The target is a DUF4388 domain-containing protein from an Acidobacteriota bacterium: MELTPAQAAVLERFLKAGFKFVTLEHVERYLAIEKDGFVALLDPSDGRLNLFGQAGYRMGRGIGMLVESRAGKSFVWKSESVPATPQLVAAYEEFKAEVRGLLQPSRQ

The starting binder is a nanobody (VHH) of 125 residues: DVQLVESGGGSVQAGGSLRLSCAASGKTFILLLMGWFRQAPGKEREGVAAGSSRFSLTYYADSVKGRFTVSLDNAENTVYLQMNSLKPEDTALYYCAAALTFNAGRLNPDNYDYWGQGTQVTVSS

In silico complex, binder last:
């Protein structure tokens, strides 16, 4: 895809902040950004970059979504799961906050 | 997996032109970045140019801007390096490389996952 200038500027902010873009299974229409094992999807269709859905945890070429059960929290993709320890959940929340901050046009 | 094969190297007089080609085969759909690197004797490998066809973006080392052009042909899974106004300082072994990720280190060889064998470019004065 060809990025608009606004989209390219946002992309560069993410790269400068240590994110990388990756190719993931079944979400090719979105830009998949990754940092520290966490992934978010950005929708480019309106000439900007907008957060699509919930962030998750990279599991192979897919995104594990955070789920809660009687046994606790886990990131789950298909038949695979990764336990979401309190430390991992805290890092996940920090990731989400950083993504939202980088997506906002900012004076600071 | 992914295999990279360079071609187009050779000898040319200063001021001349060469065009390098790099054909990728295998699971090429996973590649997000392709680049050209070079290494002269006694020096470290350095990034020359890189491009992402997915994002239609290209990057160049300052030493080659305006003289070299990277282009990508998705239909043939091929990346090219057009080298114009060649200087003796451009003499090096040129490598094609490809990366599974697209990050800030676009000309950093440590961020590339697959490498070709290299093709020699010699520029005589």
């Amino acid at each position: 895809m060809e990025l608009t200038p606004a989209q390219a500027a946002v992309l560069e902010r993410f790269l400068k902040a240590g994110f990388k873009f990756v190719t993931l299974e079944h979400v090719e229409r979105y830009l998949a950004i990754e940092k520290d094992g966490f992934v978010a999807l950005l929708d480019p269709s309106d000439g900007r970059l907008n957060l699509f859905g919930q962030a998750g945890y990279r599991m192979g070429r897919g995104i594990g979504m955070l789920v809660e059960s009687r046994a606790g929290k886990s990131f789950v993709w298909k038949s695979e799961s990764v336990p979401a320890t309190p430390q991992l959940v805290a890092a996940y929340e920090e990731f989400k906050a950083e993504v939202r901050g980088l997506l906002q046009p900012s004076r600071q | 997996d992914v295999q990279l094969v360079e071609s187009g190297g050779g000898s040319v007089q200063a001021g001349g032109s060469l065009r390098l080609s790099c054909a990728a085969s295998g699971k090429t759909f996973i590649l997000l970045l392709m680049g050209w690197f070079r290494q002269a004797p006694g020096k470290e490998r350095e990034g020359v140019a890189a491009g992402s066809s997915r994002f239609s973006l290209t990057y160049y080392a300052d030493s080659v801007k305006g003289r070299f052009t990277v282009s990508l042909d998705n239909a043939e899974n091929t990346v090219y390096l057009q080298m114009n106004s060649l200087k003796p300082e451009d003499t090096a072994l040129y490598y094609c490389a490809a990366a599974l990720t697209f990050n800030a280190g676009r000309l950093n060889p440590d961020n590339y996952d697959y490498w070709g064998q290299g093709t020699q470019v010699t520029v005589s004065s």

The site combines a helical surface (target L11, E12 and L15), strand residues (including target K20, F21, V22 and L31) and loops, among them the target's N-terminus. At the start, binder F55 in CDR2 and F102 in CDR3 lie against its hydrophobic residues, as does L32 in CDR1. Binder R54 hydrogen-bonds to the target backbone, and binder R106 pairs with target E12.

Residues are numbered sequentially along each chain, not by an antibody scheme. Every structure and outcome here is a computed prediction, and none is measured at the bench. Each variant carries mutations in the binder and is compared with its parent, the best design so far.

With I30→L in CDR1, predicted affinity increases. Isoleucine only grazes target T23 and R61, whereas leucine packs against both. The two are the same size, so moving the branch away from the backbone probably improves the fit. This variant becomes the parent.

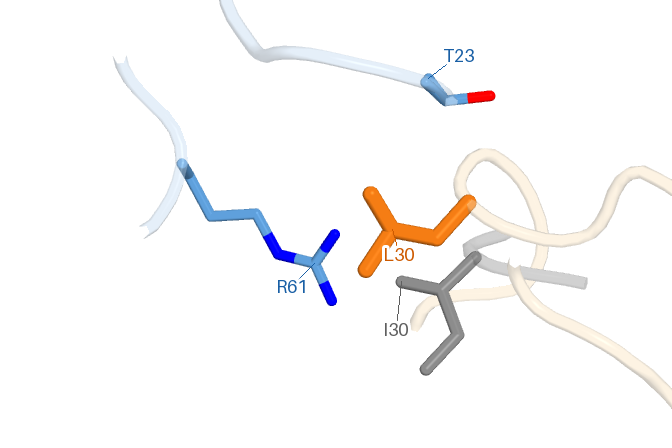
Binder I30→L beside target T23 and R61, with the old side chain in gray, the new one in orange and target residues in blue. Dashes in these pictures mark polar contacts in a single prediction; the discussion ignores those that don't recur across predictions.

The CDR1 variant L32→S underperforms in silico. Leucine rests on target F21 and V22, and with serine the binder has no reliably predicted placement. A small hydroxyl side chain is probably a poor cover for this hydrophobic stretch of strand, and L32 stays.

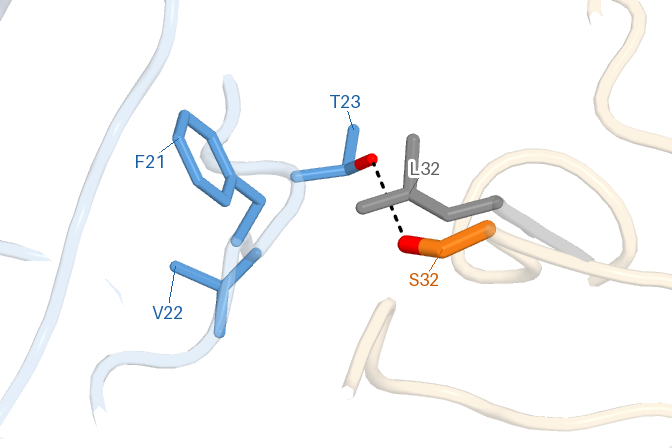
Binder L32→S with target F21, V22 and T23.

Mutating S53→Y in CDR2 decreases predicted affinity. Serine and tyrosine alike only brush target M1, so the ring adds bulk without a new interaction. The contacts do not explain the loss, and the parent keeps its serine.

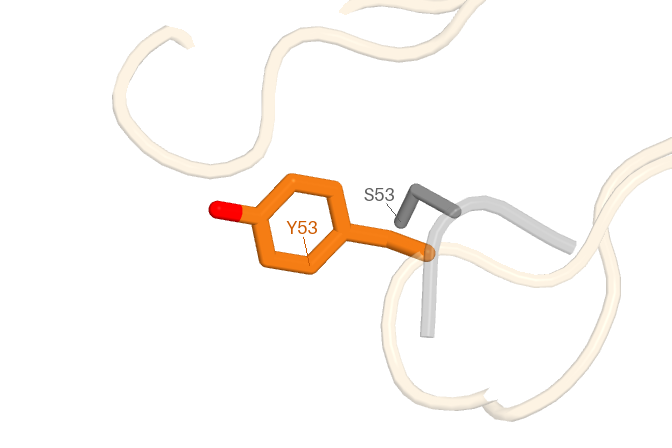
A close-up of binder S53→Y.

Back in CDR1, L30→W sharply decreases predicted affinity. Leucine fits against target T23 and R61, but the tryptophan variant yields no trustworthy complex. The indole may be too large for that space, and leucine is retained.

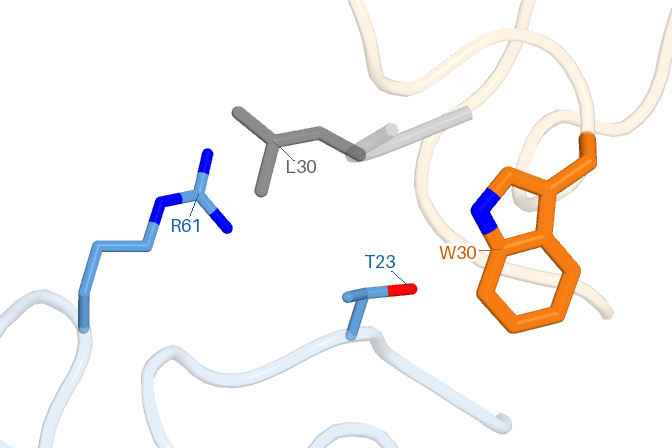
Binder L30→W, overlaid on the parent's pose, with target T23 and R61.

In CDR2, S56→T leaves predicted affinity about the same. Threonine keeps serine's contact with target E2 and adds a hydrogen bond to the backbone of target M1. Such a bond may merely replace one to water, bringing little net benefit. The mutation is not carried forward.

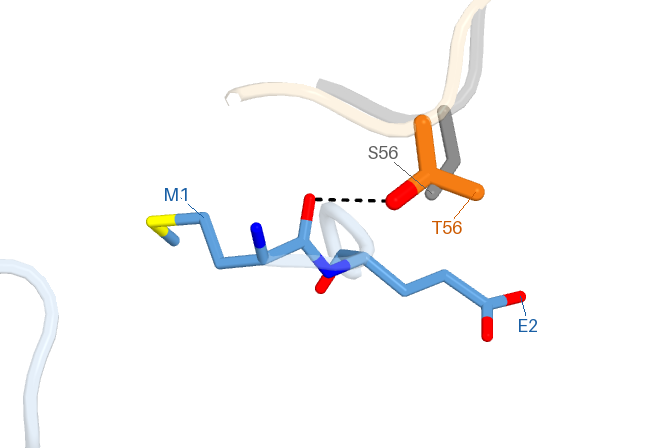
Binder S56→T beside target M1 and E2.

The CDR3 variant F102→A underperforms by a wide margin in silico. Phenylalanine packs against target L11, L15 and F21, while its backbone hydrogen-bonds to that of F21. Alanine could in principle keep the backbone bond, yet no dependable pose emerges, which suggests that the ring is needed to seat the loop between helix and strand.

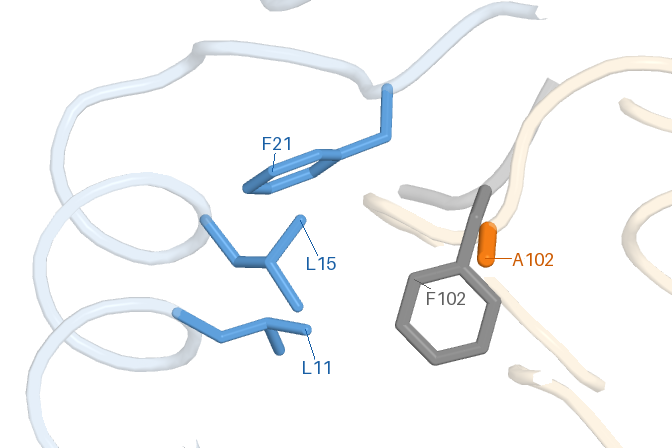
Binder F102→A, overlaid on the parent's pose, with target L11, L15 and F21.

Pairing L30→F in CDR1 with L100→I in CDR3 greatly decreases predicted affinity. In the parent, L30 lies against target T23 and R61, and L100 skims target F21, V22 and T23. The variant's placement is uncertain. A ring at position 30 recalls the tryptophan result, but either mutation could be responsible, and neither is kept.

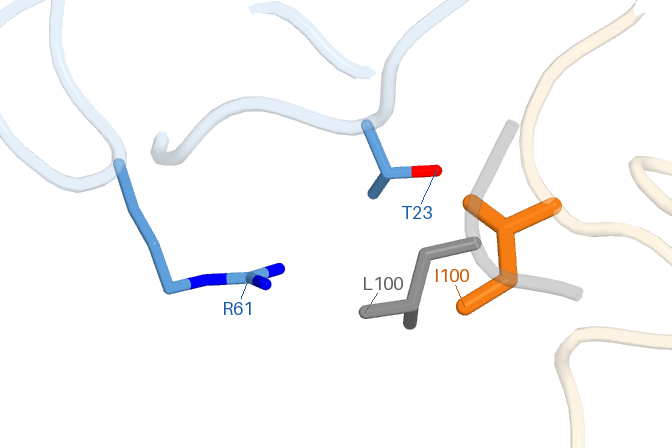
Binder L100→I with target T23 and R61.

A variant combining L32→M in CDR1 and F102→Y in CDR3 outperforms the parent in silico. Methionine keeps leucine's contacts with target F21 and V22 and also reaches T23, plausibly because it is longer and more flexible. Tyrosine preserves the backbone bond to target F21 and the packing against L15, though not the packing against L11 and F21. Elsewhere, binder R54 gains contact with target L31. The credit cannot be divided, and both mutations pass into the new parent.

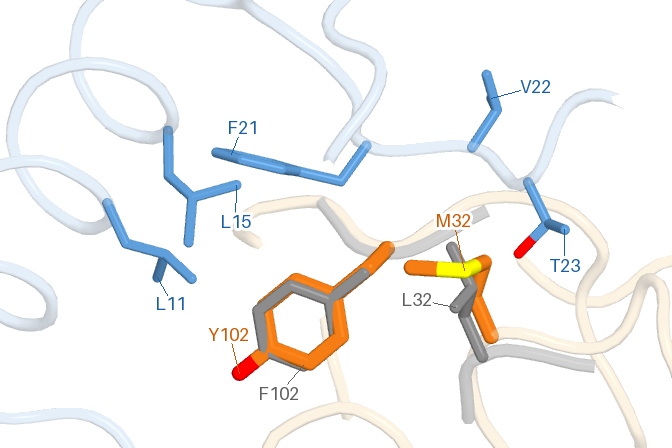
Binder L32→M and F102→Y with target L11, L15, F21, V22 and T23.

With R106→L in CDR3, predicted affinity decreases steeply. Arginine forms a salt bridge with target E12 on the helix, which leucine cannot do, and the variant finds no convincing pose. This spot appears to call for a charge partner despite the target leucines nearby, so R106 remains.

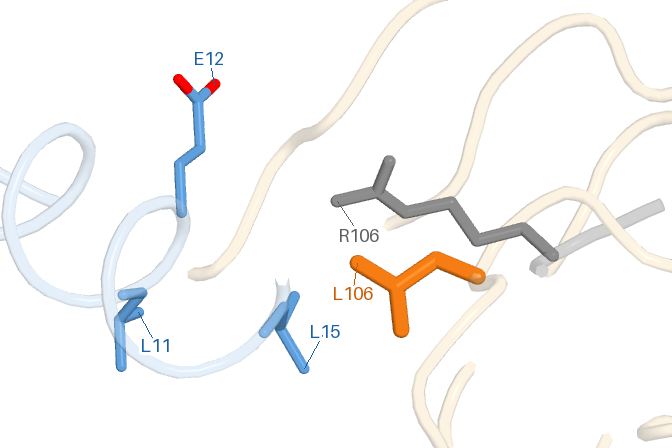
Binder R106→L beside target L11, E12 and L15.

Together, F29→Y in CDR1 and L100→S in CDR3 underperform in silico. Phenylalanine only brushes target T23, whereas tyrosine hydrogen-bonds to target E25. Position 100 stays in marginal contact with the target. However, binder M32, R54 and S56 lose their packing against target T23, L31 and E2, respectively. These scattered losses may outweigh the new bond, and the pair is dropped.

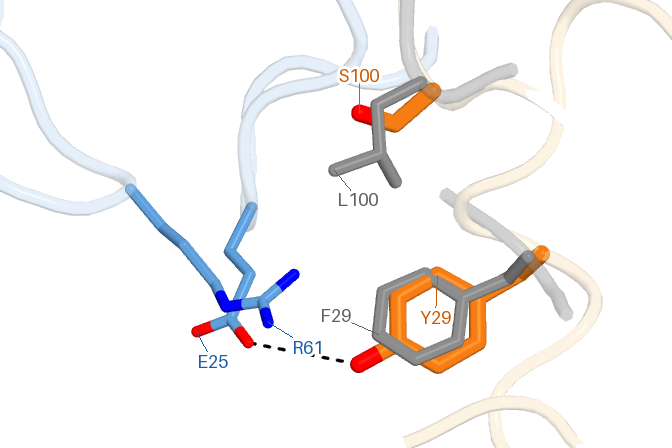
Binder F29→Y and L100→S with target E25 and R61.

Predicted affinity decreases greatly when R54→K in CDR2 accompanies Y102→L in CDR3. The parent's arginine hydrogen-bonds to the backbone of target E28 and Y30, lies against L31 and pairs its own backbone with that of M1. Lysine keeps the charge but lacks the branched guanidinium group, while leucine removes the ring that meets target L15. No reliable complex is predicted, and this variant alone cannot say which change matters.

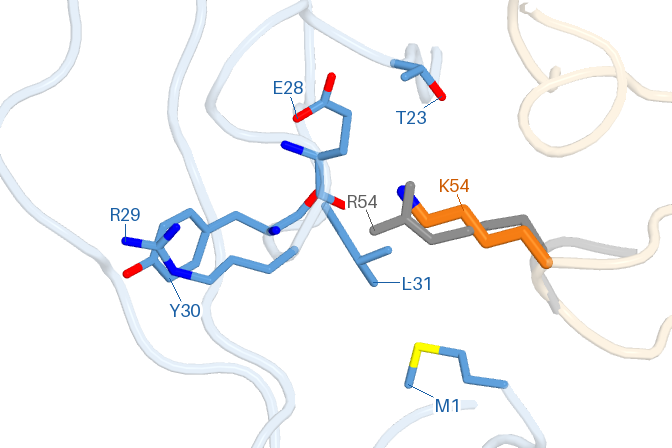
Binder R54→K, overlaid on the parent's pose, with target M1, E28, Y30 and L31.

The combination of R54→L in CDR2 and T101→S in CDR3 heavily underperforms in silico. Leucine cannot make arginine's side-chain hydrogen bonds to the target loop, and serine offers less surface than threonine to target K20 and V22. The binder's position becomes uncertain. Losing the arginine is a plausible cause, but it is again not tested alone.

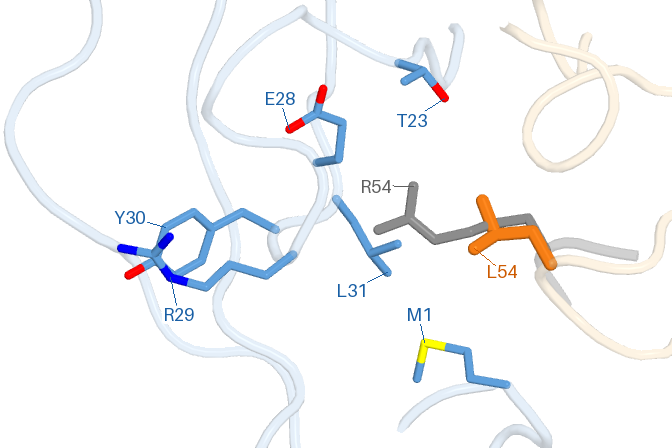
Binder R54→L, overlaid on the parent's pose, with target M1, E28, Y30 and L31.

The single mutation Y102→Q brings a large decrease in predicted affinity. Tyrosine rests on target L15 and shares a backbone bond with target F21, whereas glutamine gives no settled pose. A flexible amide is probably a poor substitute for a flat ring on this hydrophobic surface.

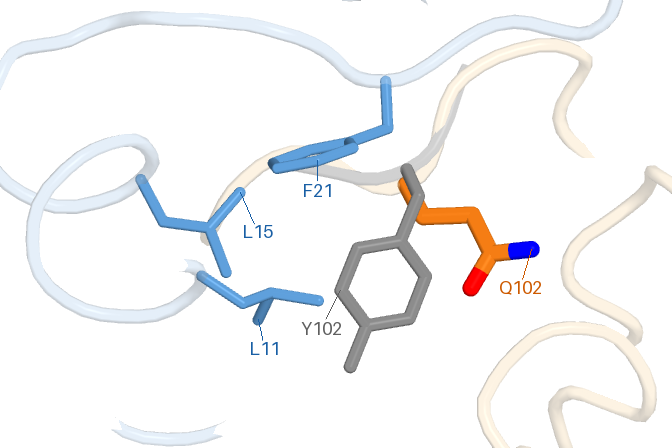
Binder Y102→Q, overlaid on the parent's pose, with target L11, L15 and F21.

Carrying both L30→Y and Y102→S, the next variant underperforms severely in silico. In this parent, L30 only lightly touches target T23 and R61, while Y102 covers target L15. The variant cannot be placed with confidence. Adding a ring at 30 and removing one at 102 both echo earlier losses, so either or both could contribute.

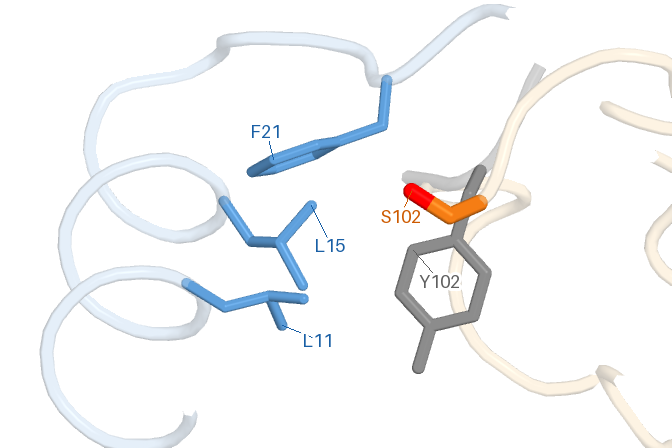
Binder Y102→S, overlaid on the parent's pose, with target L11, L15 and F21.

On its own, Y102→L sharply decreases predicted affinity. Tyrosine's contacts with target L15 and F21 give way to an uncertain pose, suggesting that hydrophobicity without an aromatic ring is not enough. This mutation could also account for the earlier result with R54→K, leaving the effect of that lysine unknown.

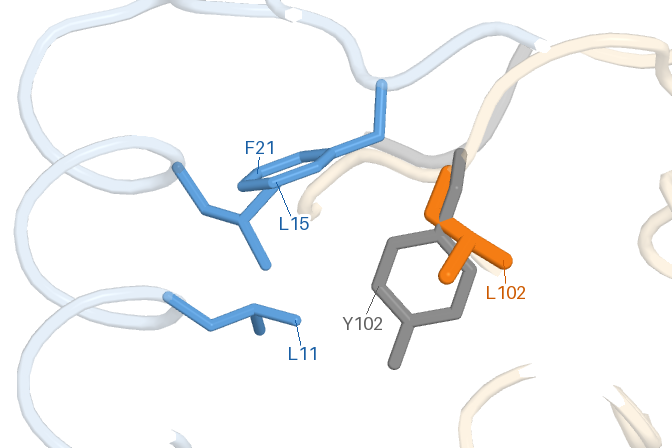
Binder Y102→L, overlaid on the parent's pose, with target L11, L15 and F21.

When S56→T in CDR2 joins L100→F in CDR3, predicted affinity decreases greatly. The parent's S56 already bonds to the backbone of target M1 and touches E2, while its L100 grazes target F21, V22 and R61. No credible pose results. Since S56→T is neutral in an earlier parent, crowding by the phenylalanine is the likelier cause, though it is not isolated. The parent is unchanged.

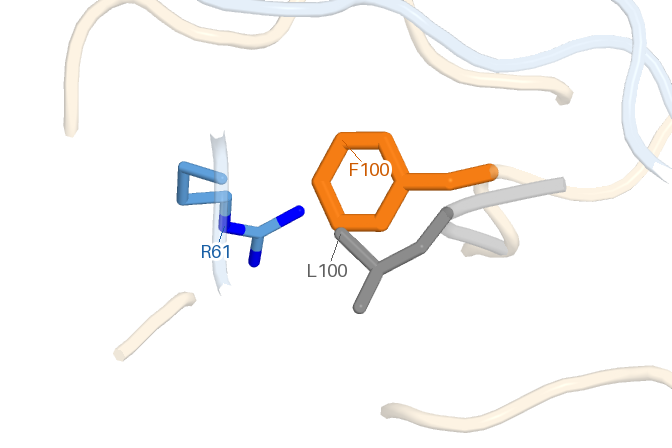
Binder L100→F, overlaid on the parent's pose, with target R61.

The CDR3 variant T101→Y outperforms its parent in silico. Tyrosine keeps threonine's packing against target K20 and V22, extends it to E34, and hydrogen-bonds to target E34 and R58. The ring probably serves both as a packing surface and as a spacer that carries the hydroxyl to these charged partners. Elsewhere, binder K27 gains a salt bridge with target E25, binder F29 meets target E28, and binder S53 forms a backbone bond with target M1, while binder M32 loses its packing against target T23. The mutation is kept.

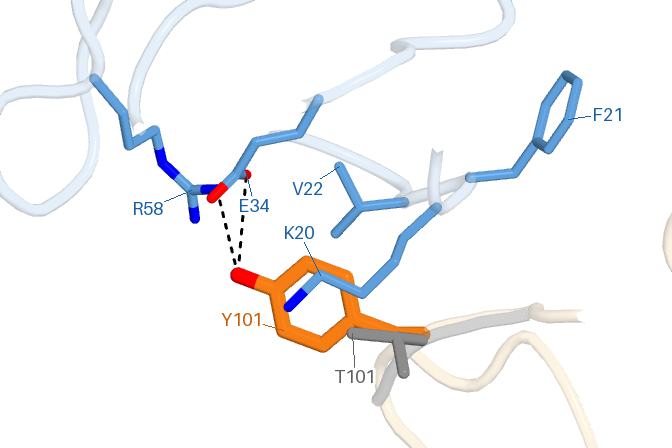
Binder T101→Y with target K20, F21, V22, E34 and R58.

The best design overall carries I30→L, L32→M, T101→Y and F102→Y. It far outperforms the starting nanobody in silico, although its interface is predicted with only moderate confidence.

Its sequence is: DVQLVESGGGSVQAGGSLRLSCAASGKTFLLMLMGWFRQAPGKEREGVAAGSSRFSLTYYADSVKGRFTVSLDNAENTVYLQMNSLKPEDTALYYCAAALYYNAGRLNPDNYDYWGQGTQVTVSS

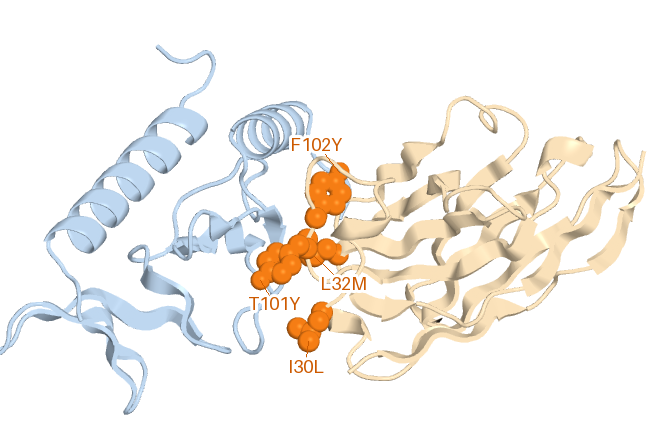
The whole final complex, with the target in pale blue, the binder in pale orange and side chains that differ from the start as orange spheres.

Against this target, the predictions favor neighboring aromatic residues in CDR3. Binder position 102 calls for phenylalanine or tyrosine near target L11 and L15, with its backbone bonded to target F21. At 101, tyrosine covers target K20 and V22 and reaches E34 and R58. In CDR1, medium-sized hydrophobic side chains do best: leucine at 30 beside target T23, and methionine or leucine at 32 over target F21 and V22.

The predictions also favor keeping binder R106 opposite target E12. Binder R54, bonded to the target backbone, and F55, set against target L3, L11, F21 and L31, look worth preserving from their contacts, although R54 is never mutated alone and F55 is never mutated at all. The changes to avoid are nonaromatic residues at 102, serine at 32, tyrosine at 53 and leucine at 106, along with bulky rings at 30 and probably at 100. An added hydrogen bond does not by itself promise higher predicted affinity, and it appears most useful when it comes with good packing.